The starting design is an antibody Fv directed at a thiol:disulfide interchange protein from Variovorax. It sits across two helices of the target and the loops beside them.

Target sequence: MLPSAFAQRRSDSVEGRFGKLDGMRFEQLPFQDAIKVVHGDGKRQIAVFSDPNCGHCKRVDKDLKALGNVTVHVFLYPVLGEDSSAKARNLWCGGRNRAAAWEAWIEKGAEPTSSAGGCDTSALQRNAALGRRLGIRGTPALVFGDGTFVPGAIPVRWIEQLLATGRS

Starting design: VH: QVQLVQSGAEVKKPGSSVKVSCKASGGSSISYLYEVSWVRQAPGQGLEWMGGIITIFDETNYAQKFQGRVTITADESTSTAYMELSSLRSEDTAVYYCARLDLSTSSFVWGQGTTVTVSS VL: DIQMTQSPSSVSTSVGDRVTITCRASQDIYFQLAWYQQKPGKAPKLLIYDADTLESGVPSRFSGSGSGTDFTLTISTLQPEDFATYYCQQNYDLLLTFGGGTKVDIK

Modelled complex:
Amino acid sequence: MLPSAFAQRRSDSVEGRFGKLDGMRFEQLPFQDAIKVVHGDGKRQIAVFSDPNCGHCKRVDKDLKALGNVTVHVFLYPVLGEDSSAKARNLWCGGRNRAAAWEAWIEKGAEPTSSAGGCDTSALQRNAALGRRLGIRGTPALVFGDGTFVPGAIPVRWIEQLLATGRS
Amino acid sequence: QVQLVQSGAEVKKPGSSVKVSCKASGGSSISYLYEVSWVRQAPGQGLEWMGGIITIFDETNYAQKFQGRVTITADESTSTAYMELSSLRSEDTAVYYCARLDLSTSSFVWGQGTTVTVSS
Amino acid sequence: DIQMTQSPSSVSTSVGDRVTITCRASQDIYFQLAWYQQKPGKAPKLLIYDADTLESGVPSRFSGSGSGTDFTLTISTLQPEDFATYYCQQNYDLLLTFGGGTKVDIK
């Protein structure tokens, strides 16, 4: 069961009201298993566990592009059914530029296509295991550079605040 | 869906203060506010944002027009937000709404409004 | 502050007409715009969020479009219950702001 991000300390910082990654730092996330999308100078960091068919996931992705100056690590996490799983495989296996394939799908609905066999999809199995370890029960799930964990979509003006506090 | 219930109508003298409450409930005893805005509407006029509180950041923001006269607070243990407007004038006669953020739409659900009448 | 300029301020129209209301932001707010409907004596009601997404239960004759600075609310075939005042509102910035409103009246 995912701990509630809203367990109360009214005097706490933003980090105190949202939980933190349990048992690892942000820098220890397996970024080789994520699609890396860079906006602007890319200096701010976020990881997003995302289902390709999740409407709130698409919204978060568009918000992050609008904010800019952020590197987004997209951990494909298909939980909405077989179509999501197929899209995740096609996005992971669609060629050398996974970021472009992800953005084309999110922005234009360009159906991701895969080359025929030979693609290693073990990253998707590792993402599923990672999500279970982290208690991710739905998408999107957001992890900020300071380890702040948010189990859902939040307003763009809130994302900006969390990115500002998570700057290195 | 979360419902917002505001305190009742008030008649006030110029120079006094008014404090309006806004309680959230939604079929459970606990409804986190997350963000509450206060918006007023003078008779025959449009909607005017006064300020808001983001409880999760412990952050309050006010429109410049109201800075110094308005105080917005919240108590998440009772799921209640408050707006206090001081140094009332006849121009402050309006309906005062609270509006709570719905995370699924990033937009607001509104209370029923509280009429404040300022007259000598 | 982000100023929201809404036009027209009022429109006199008939049942069955197409109504178009515009909203202009003083800076790029991307798609961070909501449309509200308000009837006399009632609180505003959300119609459209994220510029173009209908709230649950809102009739399909309502539509929203636009991004960046220029936004439009359209009522394709006006019904008697649509006579109301409509407001746009940006939620991109921490300081929220509304358009001046558009009153849609029976001709």

Numbering is sequential along each chain. All structures and rankings here are predictions, and none has been checked by experiment.

Heavy-chain Tyr34, Ile54, Ile56, Phe57, Leu101 and Leu103 surround target Trp158. Heavy-chain Glu35 hydrogen-bonds to that tryptophan and forms a salt bridge with target Arg157, which light-chain Asn91, Leu94 and Leu96 also contact. On the other helix, target Arg59 pairs with light-chain Asp50 and hydrogen-bonds to heavy-chain Ser104 and Ser106. This design is the first lead, and each mutant is built from and compared with the current lead.

The first mutant combines heavy-chain F57W + light-chain L94W. Phe57 lies against target Trp158, Gln161 and Leu162, and Leu94 against target Arg157. It ranks far lower, and no reliable binding mode is predicted. Two bulky indoles may overfill the space along this helix, though either could be responsible.

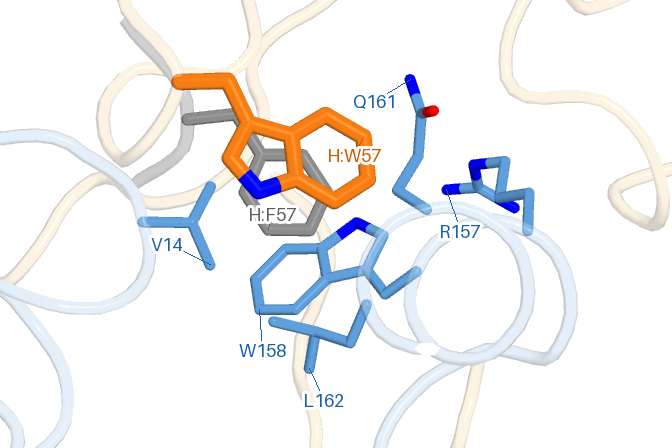
Heavy-chain F57W overlaid on the lead's pose near target Arg157, Trp158, Gln161 and Leu162, with the old side chain gray, the new one orange and target residues blue. The close-ups each come from a single predicted structure, whose polar contacts are dashed; the text counts only contacts that most of the models share.

Heavy-chain I56F changes a residue nestled among target Phe6, Arg17, Phe18 and Trp158. The mutant ranks much lower and cannot be placed with confidence. Phenylalanine suits aromatic surroundings chemically, so its size or shape is the likelier problem.

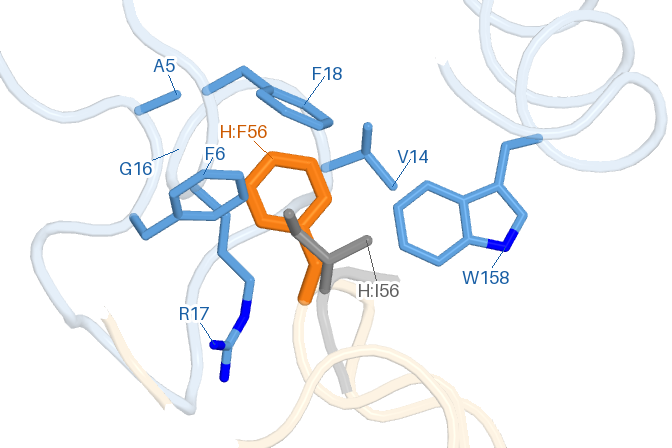
Heavy-chain I56F overlaid on the lead's pose near target Phe6, Arg17, Phe18 and Trp158.

Heavy-chain I56R puts a long, charged side chain in the same largely aromatic site. This too ranks far below the current lead, with its position on the target uncertain. A positive charge near target Arg17 may be unwelcome, but the two substitutions together suggest a site that needs a compact side chain.

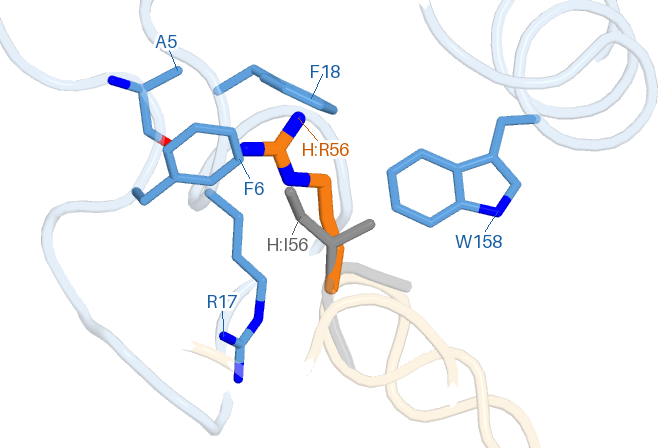
Heavy-chain I56R overlaid on the lead's pose near target Phe6, Arg17, Phe18 and Trp158.

In light-chain Y30A + L94V, the tyrosine being replaced rests on target Ala66 and hydrogen-bonds to its backbone, while the leucine touches target Arg157. The ranking is essentially unchanged, and the edits are not kept. Val94 retains the arginine contact, and Ala30 only grazes target Asp63 and Ala66. The Fv shifts, separating heavy-chain Ile56 from target Phe6 and heavy-chain Leu103 from target Pro155. Apparently the tyrosine is dispensable and a smaller aliphatic residue suffices at position 94.

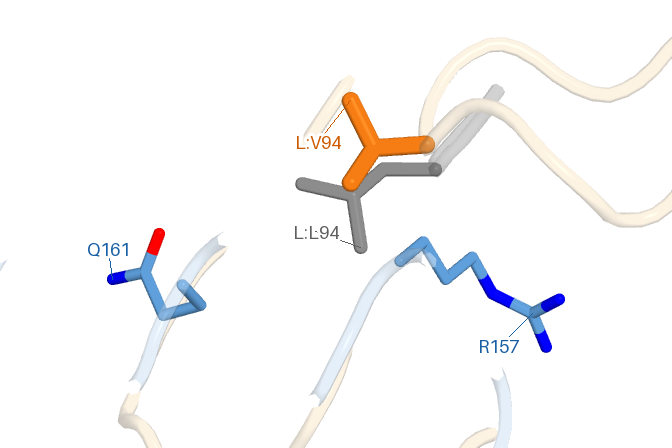
Light-chain L94V beside target Arg157 and Gln161.

Light-chain F31W + Y49D alters a phenylalanine lying against target Lys62 and a framework tyrosine that brushes target Arg59. The pair ranks far lower. Trp31 keeps the lysine contact and Asp49 forms a salt bridge with the arginine, but the Fv moves and heavy-chain Ser106 loses its hydrogen bond to that arginine. The Phe6 and Pro155 contacts lost in the previous mutant go too, so they are unlikely to explain the drop. An exposed salt bridge may not repay the disturbance around target Arg59.

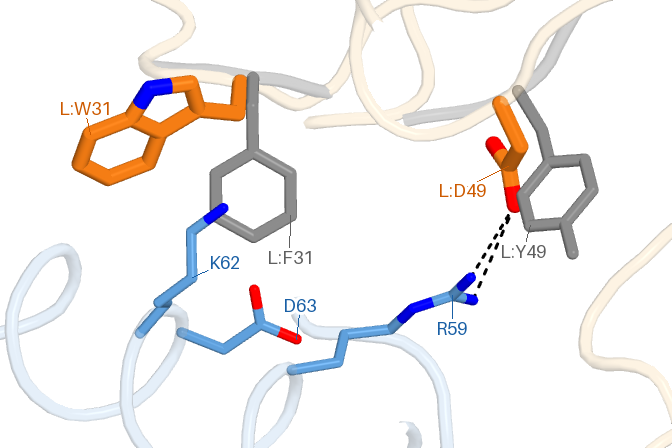
Light-chain F31W + Y49D near target Arg59, Lys62 and Asp63.

Heavy-chain Y34L replaces a tyrosine that touches target Phe6 and Trp158. This mutant ranks higher and becomes the current lead. Leu34 contacts only the tryptophan, heavy-chain Ile56 also leaves target Phe6, and heavy-chain Leu103 trades target Trp158 for Ile154. A smaller hydrophobic side chain probably lets the loops settle more comfortably around the tryptophan.

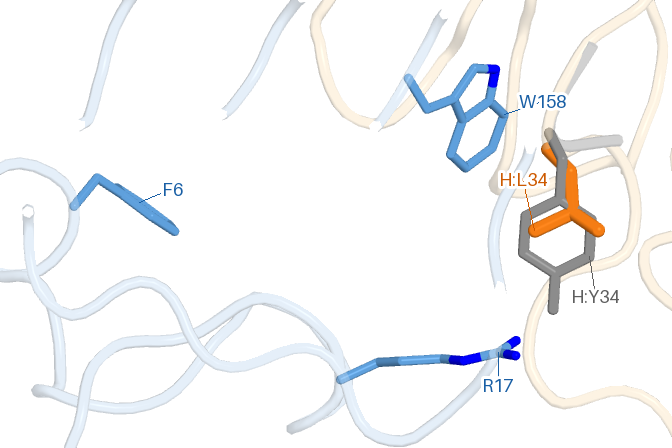
Heavy-chain Y34L near target Phe6, Arg17 and Trp158.

Next comes heavy-chain I54W + T105V. Ile54 adjoins target Trp158, whereas Thr105 makes only glancing contact with target Arg59. The result is a much lower rank and no dependable model of the complex. Crowding by Trp54 is plausible, although the loss of the threonine hydroxyl is not tested separately.

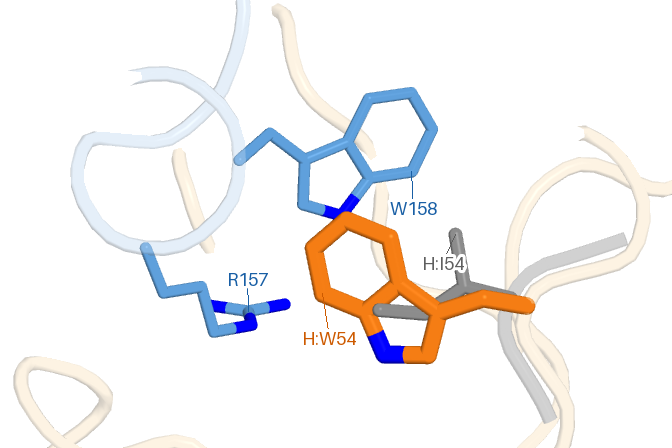
Heavy-chain I54W overlaid on the lead's pose near target Arg157 and Trp158.

Heavy-chain S104G + T105L edits the CDR-H3 segment facing target Arg59, where Ser104 makes a backbone hydrogen bond and Thr105 a faint contact. The mutant ranks far lower. Neither new residue touches the target consistently, and heavy-chain Leu103 leaves target Ile154, although heavy-chain Glu76 gains a salt bridge with target Arg17. Glycine's flexibility, leucine's bulk or both may unsettle the loop.

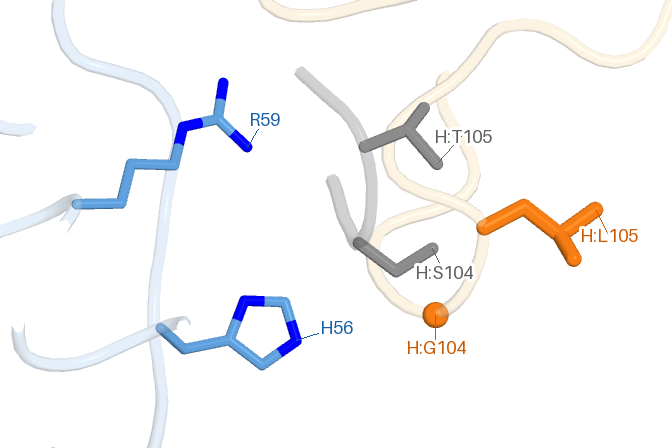
Heavy-chain S104G + T105L near target His56 and Arg59.

Heavy-chain I54V + S104E shortens the isoleucine beside target Trp158 and replaces the serine whose backbone bonds to target Arg59. It ranks level with the current lead, which is retained. Val54 still meets the tryptophan, and Glu104 hydrogen-bonds to target His56 instead of the arginine. Position 54 seems to tolerate a slightly smaller side chain, and the original bond at 104 appears replaceable.

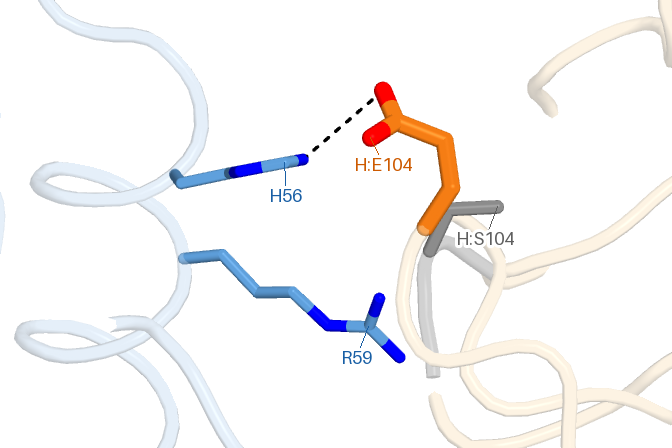
Heavy-chain S104E near target His56 and Arg59.

Heavy-chain F108S + light-chain Y30H removes a phenylalanine that just reaches target Arg157 and the tyrosine bonded to target Ala66. The rank falls much lower, and the prediction settles on no clear placement. Since alanine was tolerated at light-chain position 30, suspicion falls on Ser108, which may leave CDR-H3 poorly supported. A specific penalty from histidine cannot be excluded.

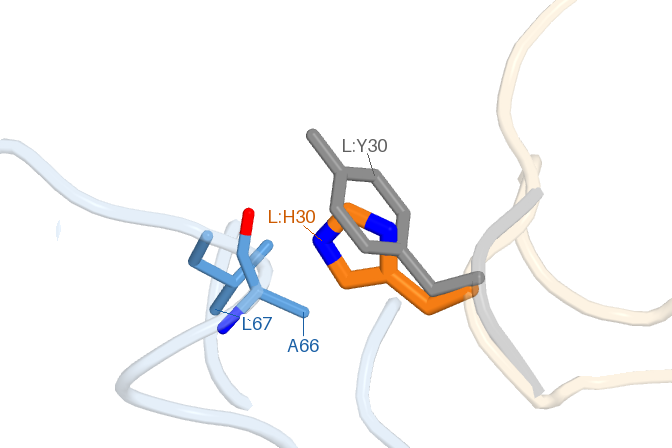
Light-chain Y30H overlaid on the lead's pose near target Ala66 and Leu67.

Heavy-chain L101F enlarges a residue in contact with target Pro155 and Trp158. It ranks far below the current lead. Phe101 keeps the proline but exchanges the tryptophan for target Arg157. Heavy-chain Glu35 gains packing against target Trp158 and heavy-chain Ile56 reaches target Val14, while heavy-chain Ser104 loses its bond to target Arg59. The ring probably cannot fit where leucine sits and disturbs the center of the interface.

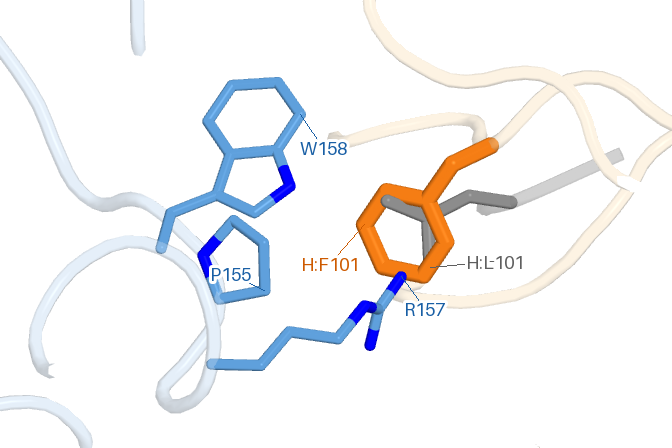
Heavy-chain L101F among target Pro155, Arg157 and Trp158.

Light-chain D50Y + D93S removes two acidic residues, the first salt-bridged to target Arg59 and the second at the fringe of target Arg157. The mutant ranks higher, and both edits are carried forward. Tyr50 lies against target Arg59, light-chain Thr53 gains a hydrogen bond to it, and Ser93 remains peripheral. As the Fv shifts, heavy-chain Ser104 releases that arginine and light-chain Phe31 leaves target Lys62. An aromatic face may suit the arginine better than an exposed charge pair does, but the contributions of the two edits are not separated.

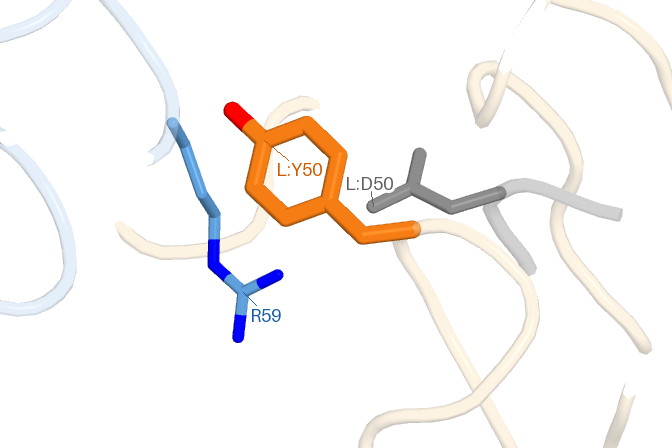
Light-chain D50Y beside target Arg59.

Light-chain L96E places an acid where leucine lies against target Arg157. A far lower rank follows, even though Glu96 forms a salt bridge with the arginine. Heavy-chain Glu35 already pairs with that residue, so a second carboxylate probably adds desolvation cost and repulsion while sacrificing hydrophobic packing.

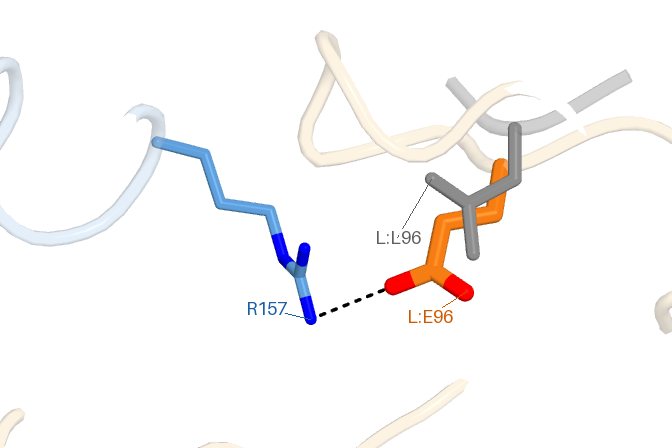
Light-chain L96E beside target Arg157.

Light-chain F31L + S93N changes a phenylalanine that now has no consistent target contact and a serine that skims target Arg157. The ranking hardly moves, and the current lead stands. Leu31 grazes target Lys62, Asn93 stays marginal, and a shift lets light-chain Tyr50 hydrogen-bond to target Asp63. Both edited positions seem too peripheral for these substitutions to matter.

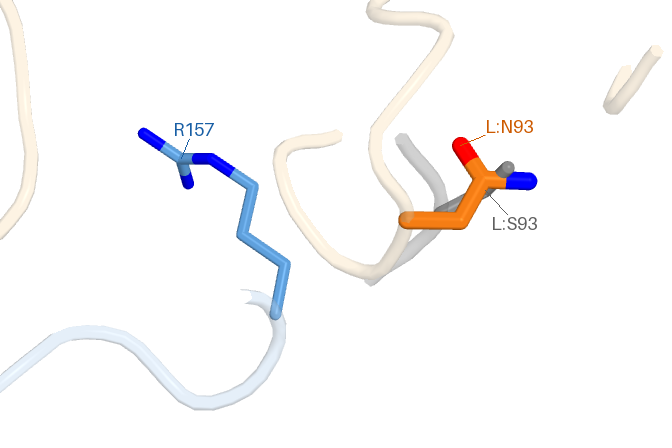
Light-chain S93N near target Arg157.

Heavy-chain L101W + S104D replaces the leucine against target Pro155 and Trp158 and a serine that now only brushes target His56. This mutant ranks lower. Like phenylalanine, Trp101 contacts target Pro155 and Arg157 rather than Trp158, and Asp104 remains marginal. The Fv shifts, bringing heavy-chain Leu103 to target Trp158 and light-chain Tyr50 into a hydrogen bond with target Asp63, while light-chain Thr53 loses target Arg59. Misfit of the ring is the likely cause, although the contacts do not explain why the penalty is milder than with phenylalanine.

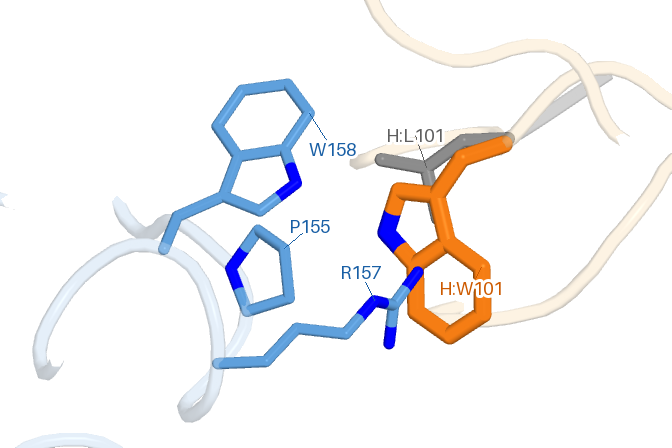
Heavy-chain L101W among target Pro155, Arg157 and Trp158.

The best design overall carries heavy-chain Y34L + light-chain D50Y + D93S. It ranks higher than the start, and its interface is predicted with confidence.

Final design: VH: QVQLVQSGAEVKKPGSSVKVSCKASGGSSISYLLEVSWVRQAPGQGLEWMGGIITIFDETNYAQKFQGRVTITADESTSTAYMELSSLRSEDTAVYYCARLDLSTSSFVWGQGTTVTVSS VL: DIQMTQSPSSVSTSVGDRVTITCRASQDIYFQLAWYQQKPGKAPKLLIYYADTLESGVPSRFSGSGSGTDFTLTISTLQPEDFATYYCQQNYSLLLTFGGGTKVDIK

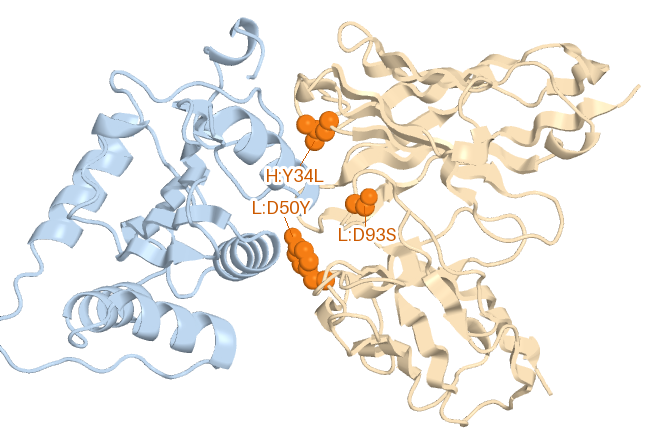
The whole final complex, with the target pale blue, the binder pale orange and side chains that differ from the start as orange spheres.

The predictions favor a close hydrophobic fit around target Trp158, with compact aliphatic residues at heavy-chain positions 34, 54, 56 and 101 and phenylalanine at 57. At target Arg157 they favor a single acidic partner, heavy-chain Glu35, supported by the light-chain Asn91 backbone bond and aliphatic residues at light-chain 94 and 96. Target Arg59 is well served by light-chain Tyr50 and Thr53, a pairing seen together with Ser93. Light-chain positions 30, 31 and 93 and heavy-chain 104 accept some variation. The predictions disfavor larger side chains around target Trp158 and extra acids that buy a salt bridge at the expense of packing. Less certainly, they also favor leaving heavy-chain Thr105 and Phe108 intact, despite their slight contact with the target.